Client: My target is competence protein ComEA from Pelagibaculum spongiae, possibly just one domain: MATAESSTKSTLAQTAVQAESVIDINQASAEQIADALKGVGLSKAQAIVAYREVHGPFVKAEELIKVKGIGQSTVAKNIQRIQINLQ

The starting nanobody is: QVQLQESGGGLVQAGGSLRLSCAASRSTFGKFTMNWYRQPPGMQRELVATIGIDGTTKYADSVKGRFTISRDRARNTVYLQMNSLKPEDTGVYYCNARRYGLSEVPPEEYWGQGTQVTVSS

Folding the sequences together gives this model.
């Protein structure tokens, strides 16, 4: 099972910075989320990570509206960048 | 270190039920979210159900109303009750324990070996 490796995080972050790509909202760091999602700065990205720590991984992109400071318009503009099952 | 062992998979007819179990080698329920994933043949692994540290349960839309995740703290075991099974539910089911850190990437994560579920029509 090669679905979670510490050594891949830096490579994926560098790749995401170089090109538009989807991110796995359930694996990405707050920094990676802030870099990838328009209208989501580090503070909001930290709130996303805190939410999933307590309530478990997001089951769909629309669940992000439950995170403080993230509304429907933010999710809609980023919907093509958000992946839930990226493995 | 946490070791996870799934059991309860098998062959079942459409419309039937199975109950999967995931035994953890130590208590996970105060630190880790517990999740069930499945991997259908030739497809990517997908999140099926989760139970959060706070006990919140969530389900993928494809299984909502048919599957129930639960836990037994005394036995360090998480269950997935699967009712009204469909051929589309066929796949390898994996138990997952995950702990996110605010700044850590990737999260601390443990996987079981998987249990096969086959739903015949």
């Amino acid at each position: 099972m090669a679905t979670a490796e510490s050594s891949t995080k830096s490579t994926l972050a560098q790749t995401a910075v170089q090109a538009e790509s989807v991110i796995d909202i359930n694996q990405a760091s707050a920094e990676q989320i802030a870099d990838a999602l328009k209208g989501v700065g580090l503070s909001k990205a930290q709130a996303i990570v805190a939410y999933r720590e307590v309530h478990g991984p997001f089951v769909k992109a629309e669940e992000l509206i439950k995170v403080k400071g993230i509304g429907q318009s933010t999710v809609a503009k980023n919907i093509q960048r958000i992946q839930i099952n990226l493995q | 270190q946490v070791q996870l062992q799934e059991s309860g998979g098998g062959l079942v007819q459409a419309g039937g039920s199975l109950r999967l179990s995931c035994a953890a080698s130590r208590s996970t329920f105060g630190k880790f979210t517990m999740n069930w994933y499945r991997q259908p043949p030739g497809m990517q692994r997908e999140l099926v159900a989760t139970i959060g540290i706070d006990g919140t349960t969530k389900y993928a839309d494809s299984v909502k109303g048919r599957f129930t995740i639960s836990r037994d703290r005394a036995r360090n075991t998480v269950y997935l009750q699967m009712n009204s099974l469909k051929p589309e539910d066929t796949g390898v089911y994996y138990c997952n324990a995950r702990r996110y850190g605010l700044s850590e990437v990737p999260p601390e994560e443990y996987w079981g070996q998987g249990t096969q579920v086959t739903v015949s029509s």

How does it sit?

Consultant: All structures and binding outcomes here come from computation, not measurement. Numbering is sequential along each chain. The binder's CDR1, CDR2 and framework cover the target's V54 to K60, where a helix runs into a loop. CDR3 reaches target N26, Q27, S29, R52 and E53. Each candidate is compared with the template, the best design so far.

Client: What does G52R+Y59M do?

Consultant: It makes a far poorer predicted binder, with no reliable pose. Both CDR2 residues only graze the target in the template, G52 beside target V54 to G56. Arginine may not fit there, though either change could be responsible.

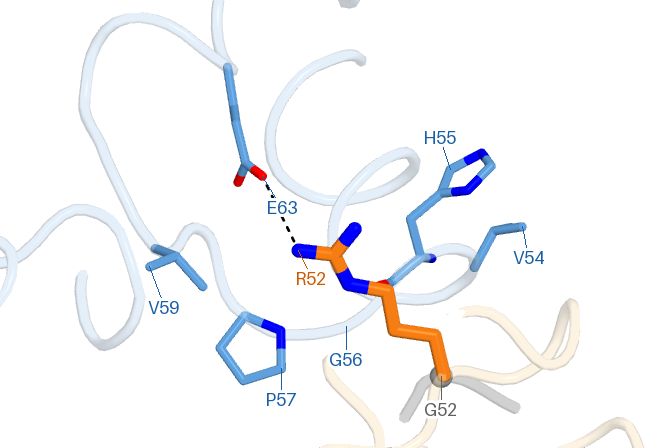
G52R near target V54, H55 and G56, with the old side chain gray, the new orange and target residues blue. Here and below, any dashes link polar atoms that lie close in one sampled model; some don't hold up in repeat predictions, and the text doesn't count them.

Client: And N35D+K58H+P107S?

Consultant: This is far inferior by the score, and its placement is uncertain. The template's K58 hydrogen-bonds to the target backbone at H55, G56 and P57 and forms a salt bridge with E63. Shorter, mostly neutral histidine probably cannot do both. Binder N35 and P107, which rest on target P57 and Q27, may also matter.

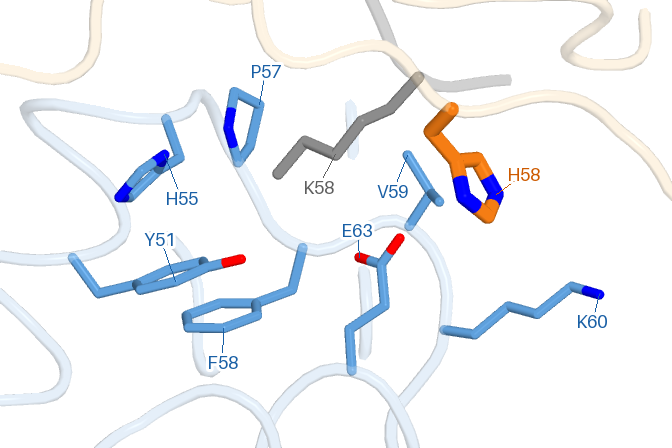
K58H near target H55, P57 and E63.

Client: How about T50W+D54L+P107S?

Consultant: It is much less likely to bind, by the model, and finds no dependable pose. In CDR2, T50 lies against target P57, where tryptophan may be too bulky. Leucine also cannot supply D54's hydrogen bond to target H55.

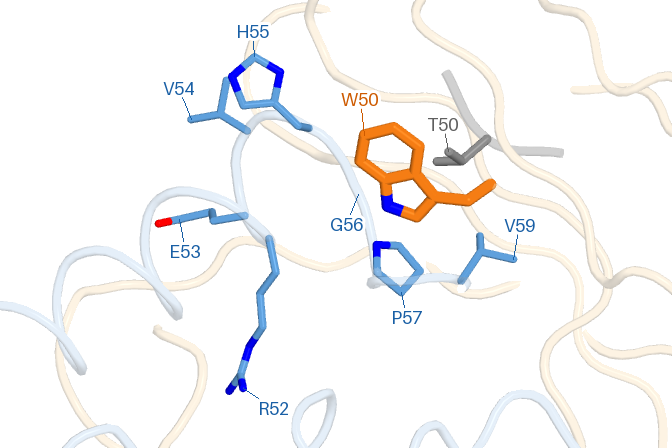
T50W near target G56, P57 and V59.

Client: What about K58P+G101P?

Consultant: The pair is predicted to destabilize the complex severely, leaving the pose unresolved. Proline has neither K58's charge nor its hydrogen-bonding amine. In CDR3, G101 only brushes target V49, but proline could distort that loop.

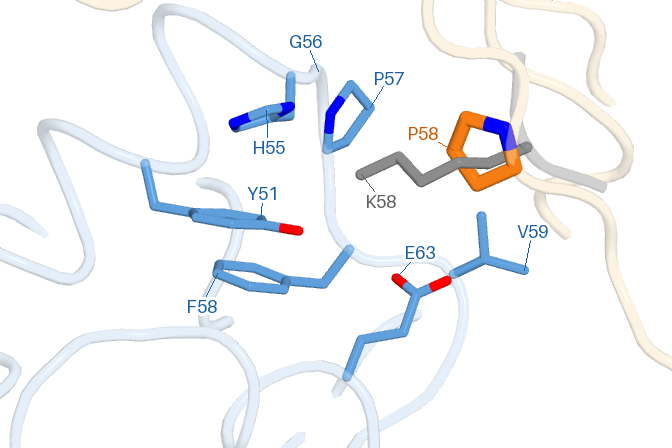
K58P near target H55, G56, P57 and E63.

Client: And T50D+L102T?

Consultant: These are predicted to diminish binding sharply, and no clear pose emerges. Binder L102 hardly meets target V49, so I suspect the charge that T50D brings beside target P57's nonpolar ring.

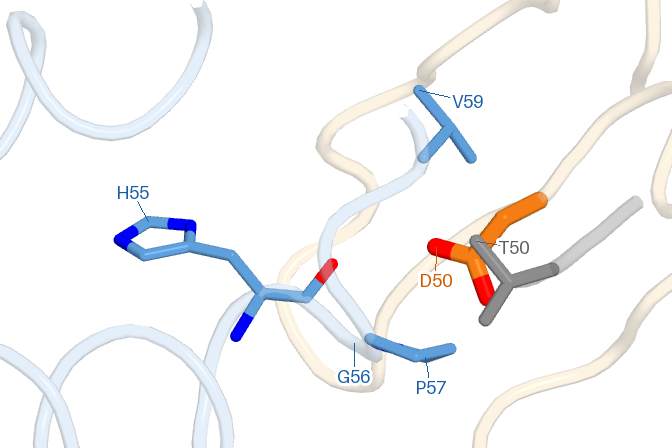
T50D near target G56 and P57.

Client: What happens with Y100N+G101S?

Consultant: That gives a better predicted binder and becomes the template. Y100 lay against target N26, R52 and E53, hydrogen-bonding to N26's backbone. N100 stays against R52 and E53 and bonds to R52, while binder R98 takes over the N26 bond, despite sitting near the like-charged R52. The smaller residue may make room for it. S101 makes only glancing contact, and binder T50 loses touch with target P57.

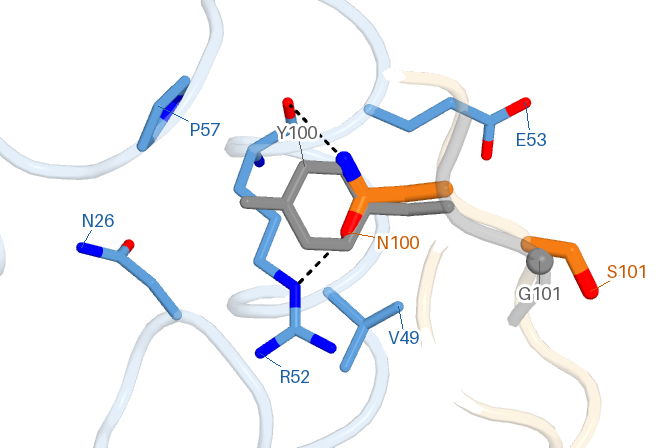
Y100N+G101S near target N26, V49, R52 and E53.

Client: How does R98I+N100K+P107S fare?

Consultant: It is far inferior by the score, with no trustworthy pose. Isoleucine cannot make R98's bond to target N26, and lysine puts a positive charge beside target R52. Either could hurt, as could replacing P107.

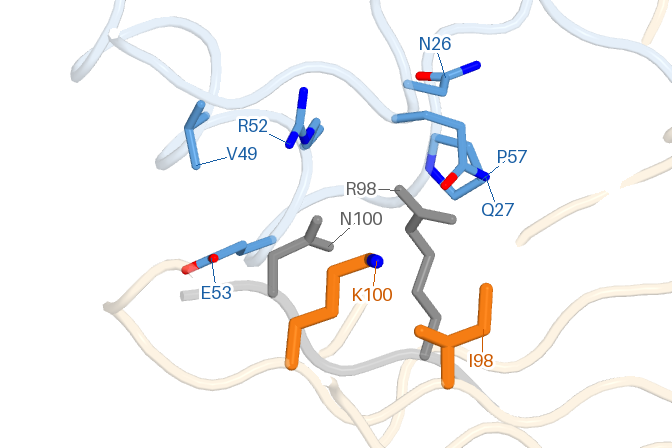
R98I+N100K near target N26, R52 and E53.

Client: And G52Y+K58R?

Consultant: The candidate is much less likely to bind, by the model, and cannot be placed reliably. Tyrosine may crowd target V54 and H55. Arginine keeps K58's charge, but its broad tip may not suit the backbone site that holds lysine's amine.

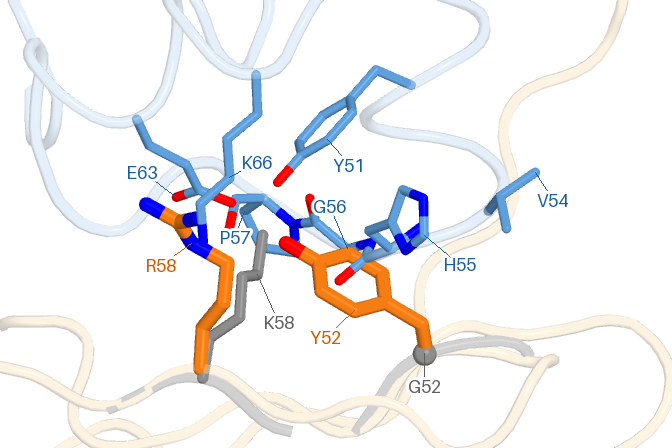
G52Y+K58R laid onto the template's pose, near target V54, H55 and E63.

Client: What about E104N+V105G in CDR3?

Consultant: They are predicted to boost binding, and both carry forward. E104 lay against target S29 and the like-charged E31, whereas neutral N104 only skims them, plausibly relieving repulsion. Position 105 has no lasting contact before or after, though glycine may let the loop resettle. Binder N100 gains hydrogen bonds to target E53 and V49's backbone, while L102 loses its packing against V49.

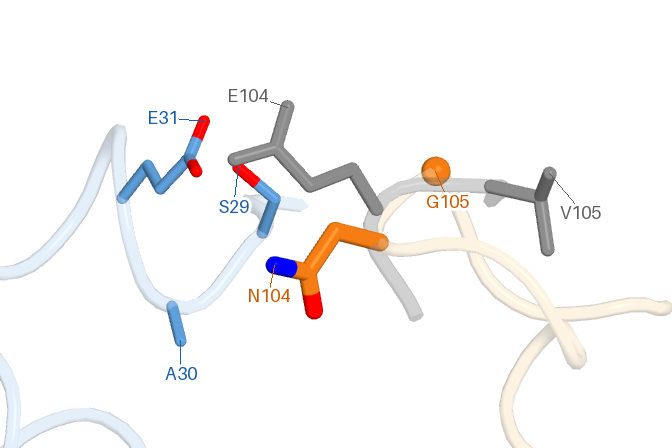
E104N+V105G near target S29, A30 and E31.

Client: And I53T+D54L+S103P?

Consultant: That is a poorer predicted binder. T53 keeps I53's backbone bond to target V54, L54 leans on V54 as D54 did, and P103 newly grazes target S29 and A30. Binder K58 adds contact with target V59. These contacts don't explain the decline.

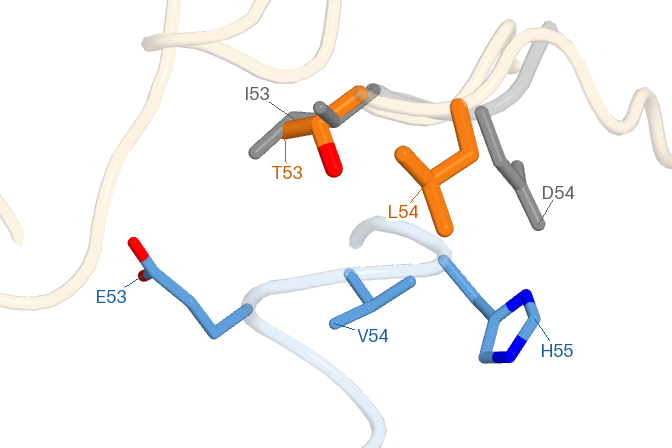
I53T+D54L near target E53, V54 and H55.

Client: What does D54N+R98T+N100L do?

Consultant: It is predicted to destabilize the complex greatly, and the pose becomes uncertain. Leucine cannot reproduce N100's side-chain hydrogen bonds around target R52 and E53, and threonine is probably too short to reach target N26. D54N removes a charge beside target V54, with unknown effect.

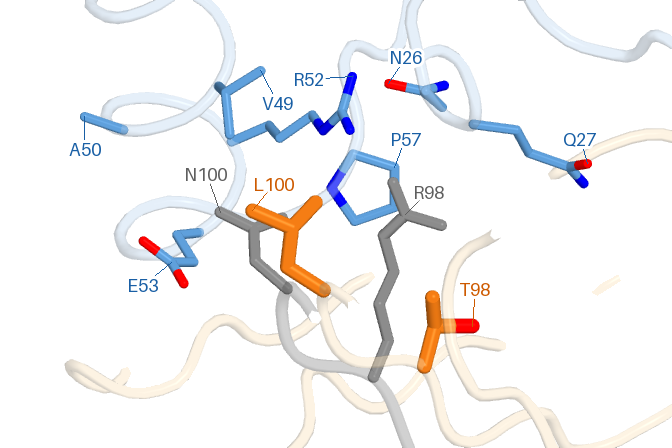
R98T+N100L near target N26, V49, R52 and E53.

Client: How about D54I+N100S?

Consultant: This is far inferior by the score. I54 touches target H55 as well as V54, but S100 loses asparagine's hydrogen bonds and scarcely reaches target R52 and E53. Binder R98, P107 and E109 also lose contacts with target N26 and Q27, suggesting that CDR3 loosens more widely.

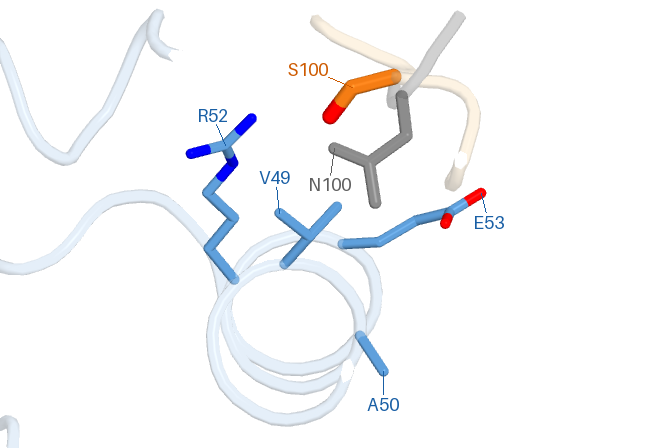
N100S near target V49, R52 and E53.

Client: And N100R+N104I?

Consultant: The pair is less likely to bind, by the model. R100 forms a salt bridge with target E53 but gives up N100's bonds to V49 and R52, and I104 loses N104's light contact with target S29 and E31. The new charge pairing apparently does not repay the losses.

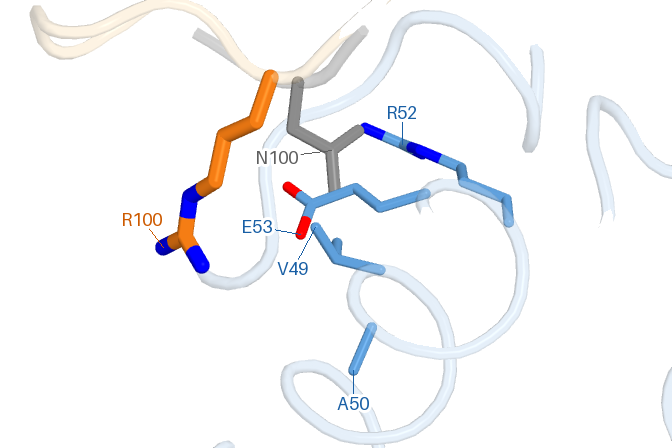
N100R near target V49, R52 and E53.

Client: What about I53T+S103P+E109N?

Consultant: It is superior by the score and becomes the template. T53 keeps the backbone pairing with target V54, and its hydroxyl adds a bond to that backbone. N109 bonds to target Q27 as E109 did. P103 has no stable contact but may shape CDR3, since binder N104 now pairs with target A30's backbone and lies against A30 and Q46. N100 keeps a bond only to target E53.

I53T and S103P also appeared in a poorer candidate, so D54L may have hurt there, or E109N may help here.

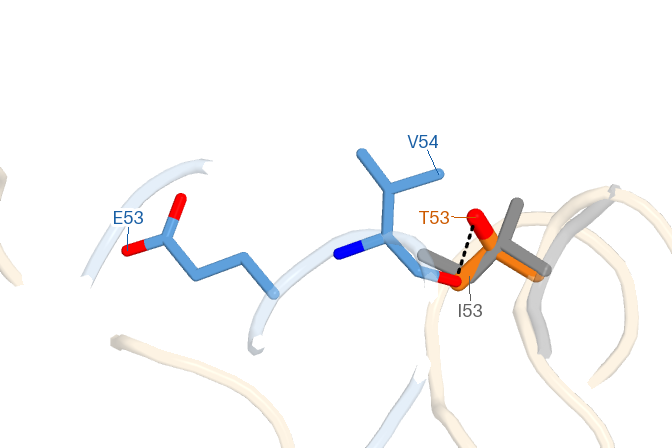
I53T near target E53 and V54.

Client: How does K58Q+N104D fare?

Consultant: It is predicted to diminish binding greatly, with no settled pose. Glutamine can hydrogen-bond but cannot keep K58's salt bridge to target E63. Aspartate also returns a negative charge to position 104, which may be unwelcome near target E31.

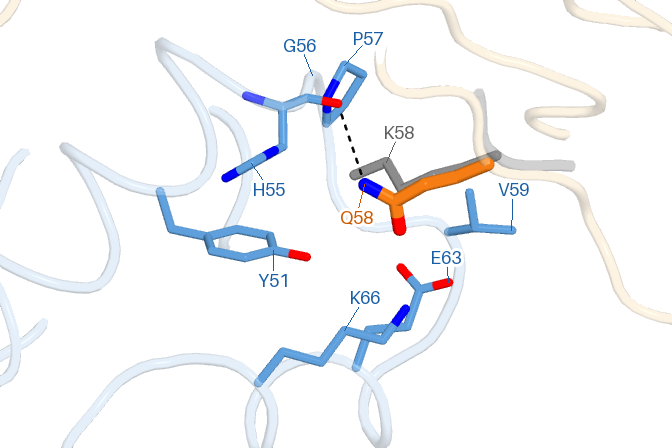
K58Q near target H55, G56, P57 and E63.

Client: And G52S+Y59V?

Consultant: That is a much poorer predicted binder, without a credible pose. The template's faint contacts at these positions don't explain it. Even serine may be too large beside target V54 to G56, or Y59 may support CDR2's shape.

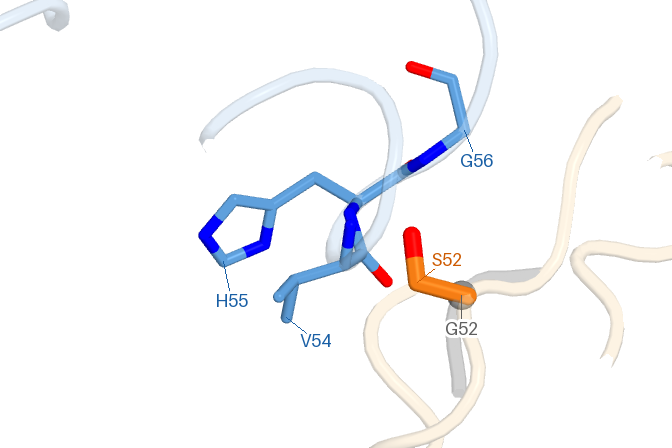
G52S laid onto the template's pose, near target V54, H55 and G56.

Client: What about T33D+G105V?

Consultant: They are predicted to destabilize the complex markedly, leaving its arrangement in doubt. In CDR1, T33 sits against target G56, where a charge may be poorly tolerated. G105's backbone now bonds to target R52, so valine, present at the start, may no longer fit the loop's conformation.

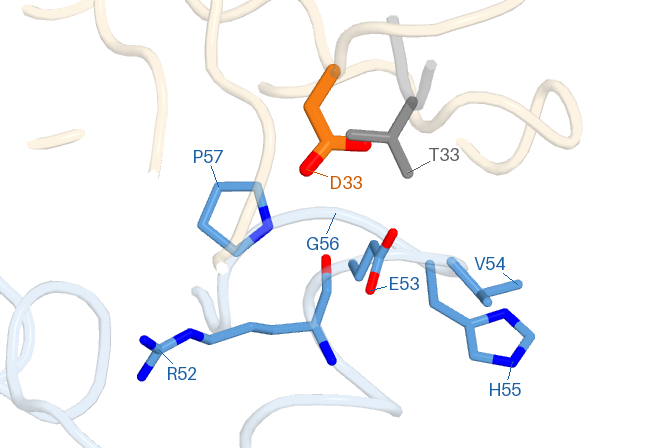
T33D near target H55, G56 and P57.

Client: Which design is best overall?

Consultant: The one carrying I53T+Y100N+G101S+S103P+E104N+V105G+E109N. It is a far better predicted binder than the start, with a confidently modelled interface: QVQLQESGGGLVQAGGSLRLSCAASRSTFGKFTMNWYRQPPGMQRELVATIGTDGTTKYADSVKGRFTISRDRARNTVYLQMNSLKPEDTGVYYCNARRNSLPNGPPENYWGQGTQVTVSS

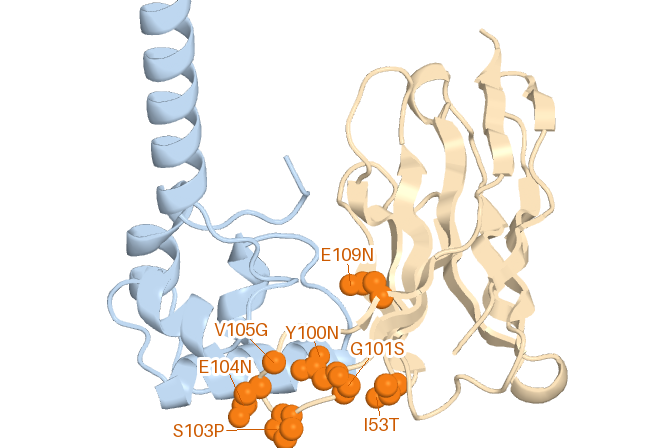
The whole final complex, with the target pale blue, the binder pale orange and side chains that differ from the start as orange spheres.

Client: So what does this target want?

Consultant: Changes always came in groups, so individual roles are inferred. Along the target's V54 to E63, the predictions favor lysine at binder position 58, joining the backbone and E63, and glycine at 52. Every candidate replacing either fares far worse. Neutral T33, N35, L47 and T50 cover target G56, P57 and V59. T53 bonds to target V54's backbone, D54 and T56 bond to H55, and D61 pairs with target K60.

In CDR3, they favor R98 reaching target N26, a compact amide at 100 against E53, neutral N104 at A30, and G105 offering its backbone to R52. P106 rests on target S29, while P107 and N109 hold Q27.

They argue against bulk at binder positions 50 and 52, and against acids at 33, 35, 50 and 104. Replacing D54, R98 or P107 also looks risky, as does exchanging N100's hydrogen bonding for a longer, charged side chain.